How does an antibody grip a small patch where opposite charges sit right beside greasy side chains? The FeoA-like domain of a ferrous iron transporter protein from Flammeovirga poses this problem: a binder must cover its hydrophobic surface without leaving the charges stranded. Every structure and binding effect here is inferred by computation, and none has been measured.

The target: MISLDTLPIGVVGIISEFSDKVVGSRLIELGLYPGKRIQVVRKAPFNGGLYIKSDKNAFAIGLTEAKSVFTTTD

The starting antibody Fv: VH: EVQLVESGGGLVQPDGSLRLSCAVSGYTNVGTLTINWIRQAPGKGLEWVASVLPLGFKYYNPSVKGRITISRDDSKNTFYLQMNSLRAEDTAVYYCARTGVGDGGGPFDVWGQGTLVTVSS VL: DIQLTQSPSSLSASVGDRVTITCRASQSLILFSINALNWYQQKPGKAPKLLIYAASSLQSGVPSRFSGSGSGTDFTLTISSLQPEDFATYYCQQTRDLPYTFGQGTKVEIK

Computed backbone of the complex, before any changes:
């Protein structure tokens, strides 16, 4: 299990859990829930955040929030 | 035009049970809603009780630990708060409120008018 | 838990007055680069009504005399010119962390 901020660009991750429940609740409301496939599309320079995608939707997320999102890559 | 209407309040004895309902109208995809329950004891402030998210994810205030169950029935556009082992301190007006969509503030942007629960002492 | 302390607990004011209410959080409310702090108005016998979300964003349908400011731990609700319908109790709320919590309220009364 690795946190979303460490998921390599282009690698498909499967959301497994959230260590910050409020980050989790906001992501669930956007359709990003445990079992959902996600992928980092870009990383902002100088630790500026991540641009992620799932299905047809794309999102920006900060590194602090991304550290609380855990994924598996199998 | 989204409306929330609570029902199911009333007078109940200590250690009793009660199920509150929150009926949603004016919205076509109830499955995307997050519904919250908030209570207010007479003359007191607001206390968040529980939330139910899309797909049935749930969170509870530790203060109601093990006594309260939140649920949803999207086919009936209705959300429920099952309250067990009721105590005098559970006497309050219970509101349901939806979490507003948008940019991460998580406000409760639509509220019902509330239903009163009175636990006789 | 995140504690919210409002100041003052009550105030008396006249129609036309400028009113400020503060809310101090025990921890930073920053989440997704926004402040997860909301303001509500409640009149007796009525449900709360959302006024301000994300510290400074005015909810649709709320008069522009209401404004919110602040960041991190210190927040302010301002009513620029108090109207008769503004006599109510005002609550701040944080949604940064569970359990969600409200301030103790500020009652605004007619002088």
């Amino acid at each position: 299990m690795i946190s979303l901020d460490t998921l390599p660009i282009g690698v498909v991750g499967i959301i497994s859990e959230f260590s910050d429940k409020v980050v989790g609740s906001r992501l669930i409301e956007l359709g990003l829930y445990p079992g959902k496939r996600i992928q980092v599309v870009r990383k902002a320079p100088f630790n500026g955040g991540l641009y992620i995608k799932s299905d047809k939707n794309a999102f920006a997320i900060g590194l602090t929030e991304a550290k609380s999102v855990f994924t598996t890559t199998d | 035009e989204v409306q929330l209407v609570e029902s199911g309040g009333g007078l109940v004895q200590p250690d009793g049970s009660l199920r509150l309902s929150c009926a949603v109208s004016g919205y076509t995809n109830v499955g995307t809603l997050t519904i919250n329950w908030i209570r207010q004891a007479p003359g007191k402030g607001l206390e968040w009780v529980a939330s139910v998210l899309p797909l049935g994810f749930k969170y509870y205030n530790p203060s109601v630990k093990g006594r309260i169950t939140i649920s949803r029935d999207d086919s009936k556009n209705t959300f429920y708060l099952q309250m067990n082992s009721l105590r005098a301190e559970d006497t309050a007006v219970y509101y349901c409120a939806r979490t507003g969509v948008g940019d991460g503030g998580g406000p409760f942007d639509v509220w019902g008018q509330g239903t009163l629960v009175t636990v006789s002492s | 838990d995140i504690q919210l302390t409002q100041s003052p607990s009550s105030l008396s004011a006249s129609v036309g007055d400028r009113v400020t209410i503060t809310c101090r959080a025990s921890q930073s409310l920053i989440l997704f680069s926004i402040n997860a702090l909301n303001w509500y108005q409640q009149k007796p016998g009525k449900a709360p009504k959302l006024l301000i979300y994300a510290a400074s964003s005015l909810q649709s349908g709320v008069p522009s005399r209401f404004s919110g400011s602040g960041s991190g731990t210190d927040f302010t609700l301002t009513i620029s010119s108090l109207q008769p319908e503004d006599f109510a109790t005002y609550y701040c709320q944080q949604t940064r962390d569970l359990p969600y919590t409200f301030g103790q309220g500020t009652k605004v009364e007619i002088k």

Numbering runs sequentially along each chain. Antibody residues are marked heavy or light, and all others are the target's. The site spans helical residues K21 to R26, I28, E29 and E65, plus loop residues D20, Y33 and P34. Each step is compared with the baseline, the best design so far.

## Light 100

Should we expect Y to R at light position 100 to boost binding? No, a decline is predicted. This CDR-L3 tyrosine hydrogen bonds to the target's R26, and the variant has no reliable pose. Arginine probably replaces a partner for R26 with a repelling charge.

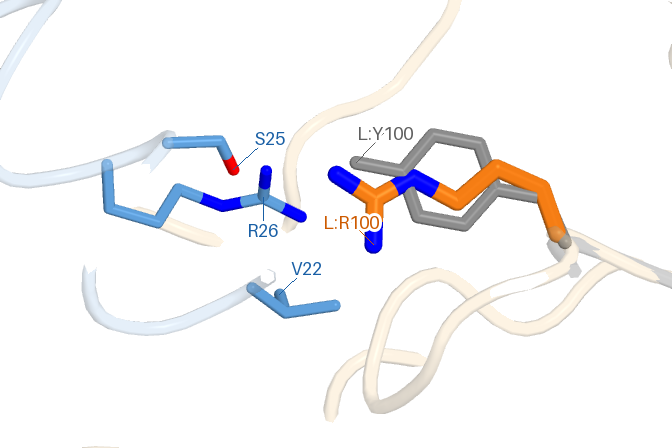
Light Y to R at 100, overlaid on the earlier pose near V22, S25 and R26, with the old side chain gray, the new one orange and target residues blue. Dashes in these pictures mark polar contacts in a single prediction; some don't hold up in repeat predictions, and the text doesn't count them.

## Heavy 99

Is binding impaired by T to P at heavy position 99? Yes, severely, according to the prediction. The threonine only grazes E29, yet with proline no dependable complex emerges. Proline restricts the backbone and may distort the base of CDR-H3.

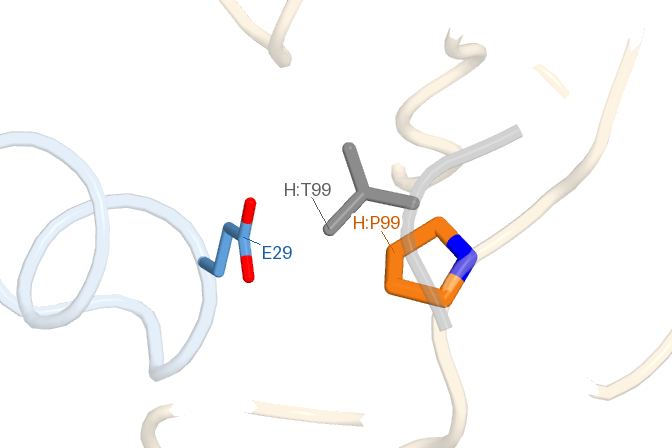
Heavy T to P at 99, with target E29.

## Light 96

Better, worse or tie: which fits R to E at light position 96? Worse, by a wide computed margin. The arginine forms a salt bridge with D20, while the glutamate variant finds no convincing pose. Reversing the charge likely turns attraction into repulsion.

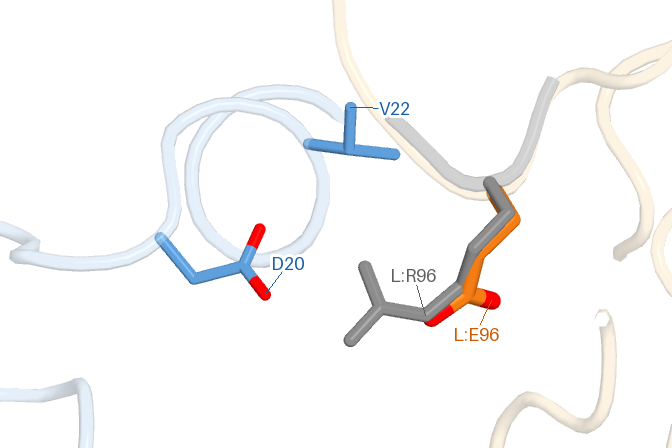
Light R to E at 96, overlaid near target D20 and V22.

## Heavy 53, light 95 and 98

Would L to R at heavy 53, T to D at light 95 and L to W at light 98 be worth keeping? No, predicted binding falls sharply. In the baseline, heavy L53 rests against S25 and I28, light T95 hydrogen bonds to R26, and light L98 covers K21 and V22. The variant's placement is uncertain. Added charge or bulk could be responsible, but no single swap can be blamed.

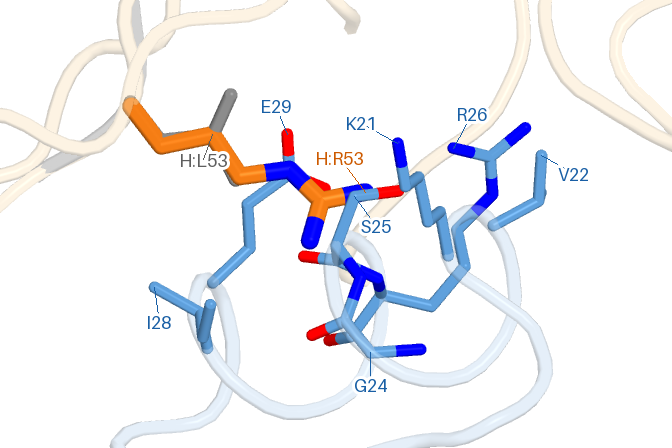
Heavy L to R at 53, overlaid near target S25, I28 and E29.

## Heavy 105

Should we expect G to A at heavy position 105 to boost binding? Yes, a large boost is predicted, and this becomes the baseline. The contacts don't explain it. Glycine brushes R26, whereas alanine touches nothing consistently. Heavy G104 even loses its backbone hydrogen bond to R26, and light F32 leaves L27 and I61. Perhaps alanine steadies the glycine-rich CDR-H3 loop.

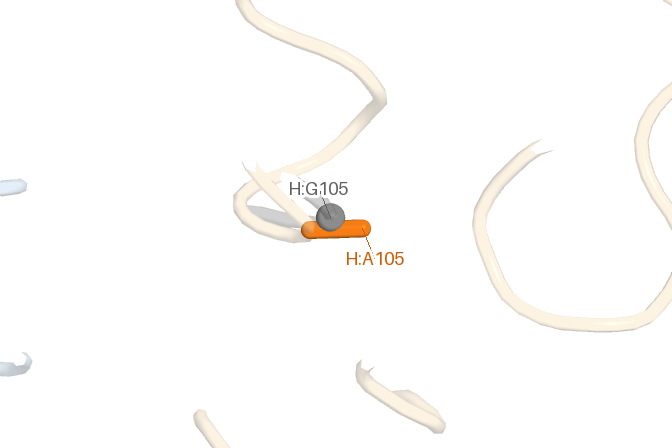
Heavy G to A at 105, with no target residue near enough to draw.

## Heavy 57 and 59, light 100

Is binding impaired by F to S at heavy 57, Y to R at heavy 59 and Y to N at light 100? Yes, the modelled loss is large. The old rings meet I28 and P34, K21, and R26, respectively. The variant docks differently, with heavy S57 hydrogen bonding to E65 and the other new residues skimming F46. Together, these aromatics seem to help set the orientation.

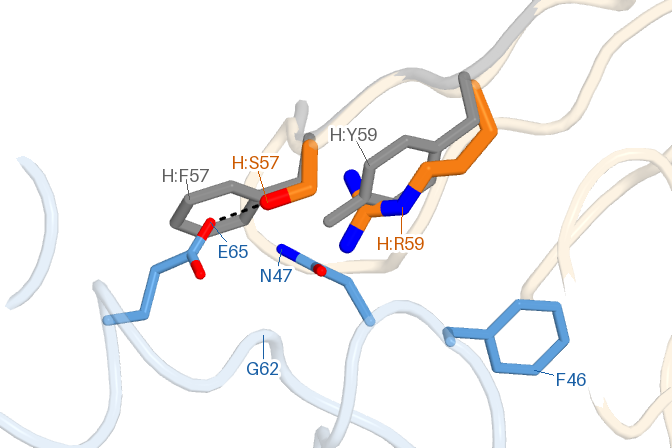
Heavy F to S at 57 and Y to R at 59, overlaid with target F46, N47, G62 and E65.

## Light 98

Does L to D at light position 98 come out better, worse or tied? Much worse, the prediction says. Leucine lies against K21, and aspartate leaves the complex without a settled pose. An acid beside a lysine sounds attractive, but this spot probably rewards nonpolar contact with the lysine's carbon chain.

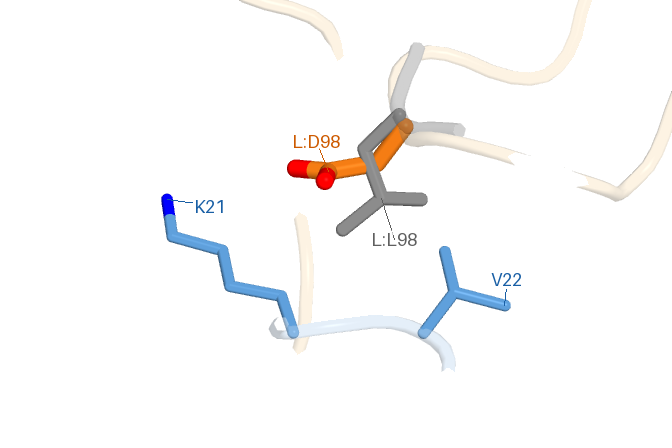
Light L to D at 98, with target K21 and V22.

## Heavy 59

If Y to N at heavy position 59 were adopted, would it be worth keeping? No, computed binding drops steeply. Tyrosine's packing against K21 gives way to a hydrogen bond with S25. Heavy L53 and T99 gain contact with E29, and heavy G104 bonds to R26 again. However, the hydrogen bond from heavy T34 to E29 and the salt bridge from light R96 to D20 both disappear. The ring may help keep those distant pairs aligned.

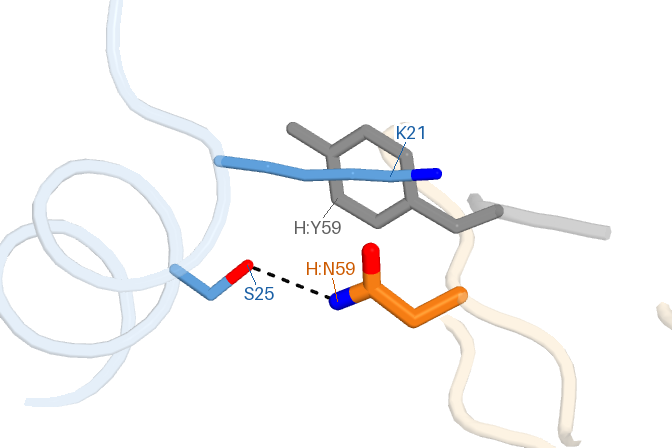
Heavy Y to N at 59, with target K21 and S25.

## Light 31

Is L to I at light position 31 likely to boost binding? Yes, a gain is predicted, and the swap joins the baseline. In this CDR-L1 position, leucine leans on E65, while isoleucine settles against V22 and V23. Branching closer to the backbone plausibly gives a better fit to these nonpolar neighbours.

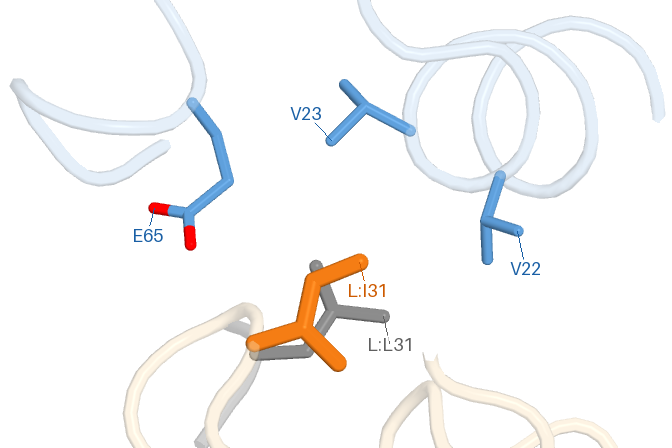
Light L to I at 31, with target V22, V23 and E65.

## Heavy 55 and 104, light 96

Does binding suffer with L to I at heavy 55, G to W at heavy 104 and R to H at light 96? Yes, it is predicted to suffer greatly. In the baseline, heavy L55 touches Y33, heavy G104 grazes R26 and light R96 pairs with D20. No trustworthy pose remains. Mostly neutral histidine could forfeit the salt bridge and tryptophan could crowd the loop, but these effects can't be separated.

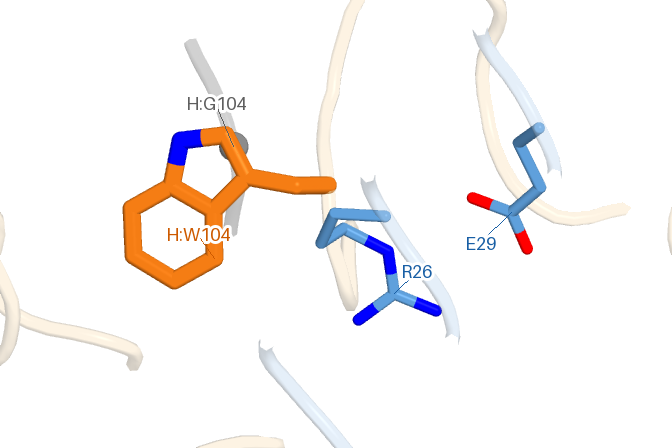
Heavy G to W at 104, overlaid near target R26 and E29.

## Light 98 again

Better, worse or tie for L to F at light position 98? A predicted tie, so the baseline stays. Phenylalanine extends leucine's contact with K21 to V22 and S25. Heavy G104 regains its backbone bond to R26, while heavy P54 loses I28. Either hydrophobic side chain seems to serve here.

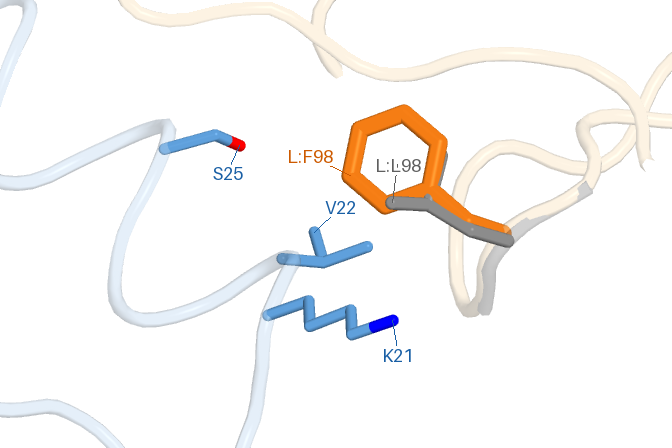
Light L to F at 98, with target K21, V22 and S25.

## Heavy 57

Would F to Y at heavy position 57 be worth adopting? Not especially, as modelled binding barely changes, and the baseline keeps phenylalanine. Both rings sit against I28 and P34, suggesting that the hydroxyl adds little to this nonpolar contact.

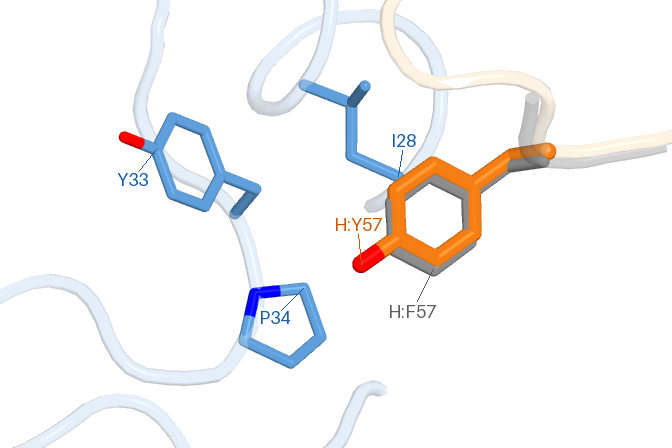
Heavy F to Y at 57, with target I28, Y33 and P34.

## Heavy 57 and 100, light 36

Should we expect a boost from F to Y at heavy 57, G to N at heavy 100 and A to N at light 36? No, expect a decline. Heavy Y57 adds Y33 to its contacts, light N36 makes a new hydrogen bond to R26, and heavy 100 still has no lasting contact. Other residues pick up E29 and S25, but heavy P54 leaves I28 and E29, and light I31 leaves V22. Since the tyrosine alone ties, suspicion falls on the asparagines.

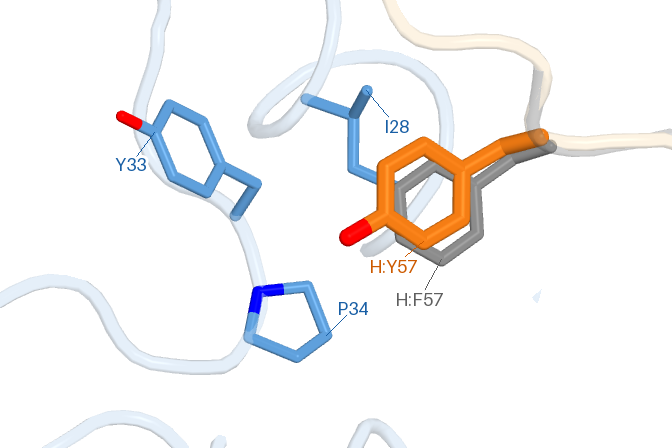
Heavy F to Y at 57, with target I28, Y33 and P34.

## Heavy 54, 59 and 106

Is binding impaired by P to F at 54, Y to F at 59 and G to D at 106, all in the heavy chain? Yes, strongly, in the calculation. The original residues respectively nestle against I28 and E29, cover K21, and brush R26. The variant cannot be placed reliably. Replacing proline and glycine may reshape the loops, though the cause is unresolved.

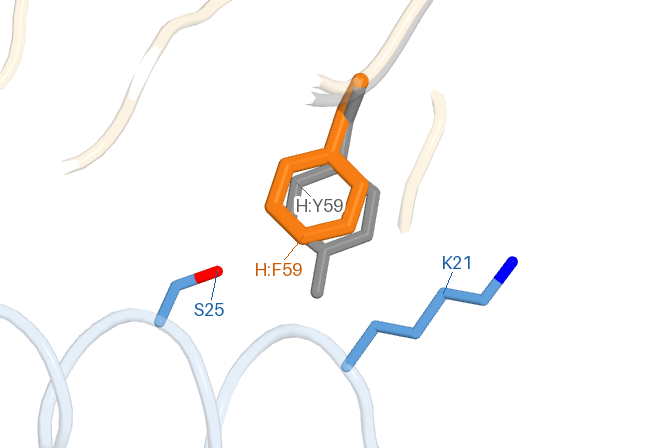
Heavy Y to F at 59, overlaid near target K21 and S25.

## Heavy 34, 55 and 104

Which tag suits the heavy chain swaps T to V at 34, L to F at 55 and G to D at 104: better, worse or tie? Worse, with a large predicted drop. Heavy T34 hydrogen bonds to E29, heavy L55 meets Y33 and heavy G104 skims R26, but the variant has no credible pose. Valine lacks the hydroxyl that suits E29, which is one possible cause among the swaps.

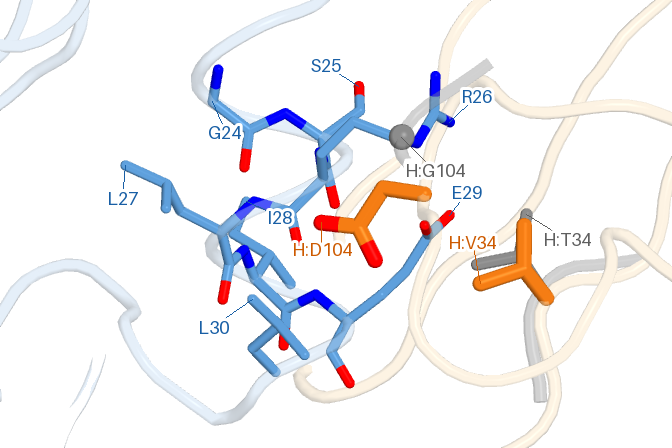
Heavy G to D at 104 and T to V at 34, overlaid near target R26, I28 and E29.

## Light 36

Would A to N at light position 36 be worth keeping on its own? No, predicted binding declines steeply. Alanine makes no regular contact, while asparagine hydrogen bonds to R26. Contacts also form with Y33, E65 and the already well-attended R26, but packing is lost between heavy T34 and E29, heavy P54 and I28, and light I31 and V22. In this setting, the new bond may cost more in fit than it returns.

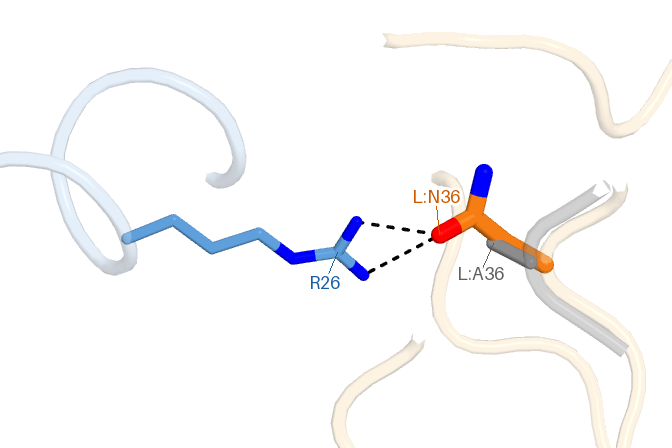
Light A to N at 36, with target R26.

## Heavy 107, light 36 and 98

Should we expect P to E at heavy 107, A to N at light 36 and L to F at light 98 to boost binding? Yes, a boost is predicted, and all three carry forward. Light N36 bonds to R26, and light F98 spreads over K21, V22 and S25. Heavy L53, F57 and Y59 gain E29, Y33 and S25, respectively, while heavy T34 and P54 lose packing. Neither residue at heavy 107 holds a target contact. Separately, the light swaps give a predicted loss and a tie, so the gain seems to depend on context. Glutamate might reshape CDR-H3, but it is never tested alone.

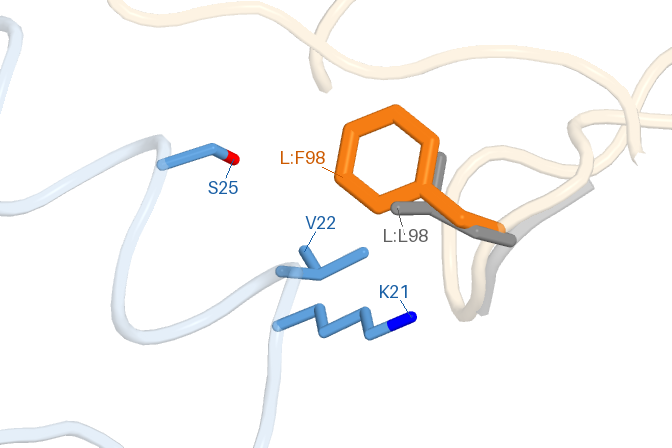
Light L to F at 98, with target K21, V22 and S25.

## What the target wants

That last design is the best overall, with a confidently modelled interface and far better predicted binding than the start. It carries heavy A105 and E107 and light I31, N36 and F98.

Its sequence: VH: EVQLVESGGGLVQPDGSLRLSCAVSGYTNVGTLTINWIRQAPGKGLEWVASVLPLGFKYYNPSVKGRITISRDDSKNTFYLQMNSLRAEDTAVYYCARTGVGDGAGEFDVWGQGTLVTVSS VL: DIQLTQSPSSLSASVGDRVTITCRASQSLIIFSINNLNWYQQKPGKAPKLLIYAASSLQSGVPSRFSGSGSGTDFTLTISSLQPEDFATYYCQQTRDFPYTFGQGTKVEIK

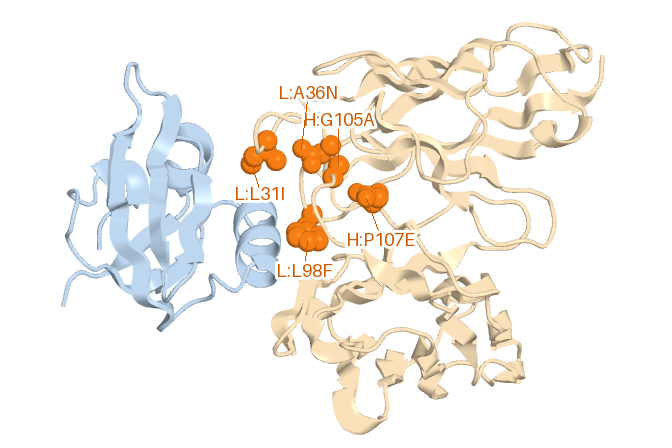
The final complex, with the target pale blue, the binder pale orange and the changed side chains as orange spheres.

The predictions favor a positive charge at light 96 for D20 and retain a hydroxyl at heavy 34 for E29. They surround R26 with neutral hydrogen bond partners: light T95, light N36 and a backbone bond at heavy A105. Tyrosine is preferred at light 100, though it makes no steady contact in the final model.

For packing, they favor isoleucine at light 31 beside light F32, near V23 and E65. K21 suits leucine or phenylalanine at light 98 and tyrosine at heavy 59. The I28, Y33 and P34 patch is covered by heavy L53 and L55 and an aromatic ring at heavy 57. In CDR-H3, alanine beats glycine at heavy 105.

The predictions argue against an acid at light 96 or 98, arginine at light 100, proline at heavy 99, and trading the ring at heavy 59 for a small polar group. They also caution against adding light N36 alone, since a new hydrogen bond does not guarantee a better overall fit.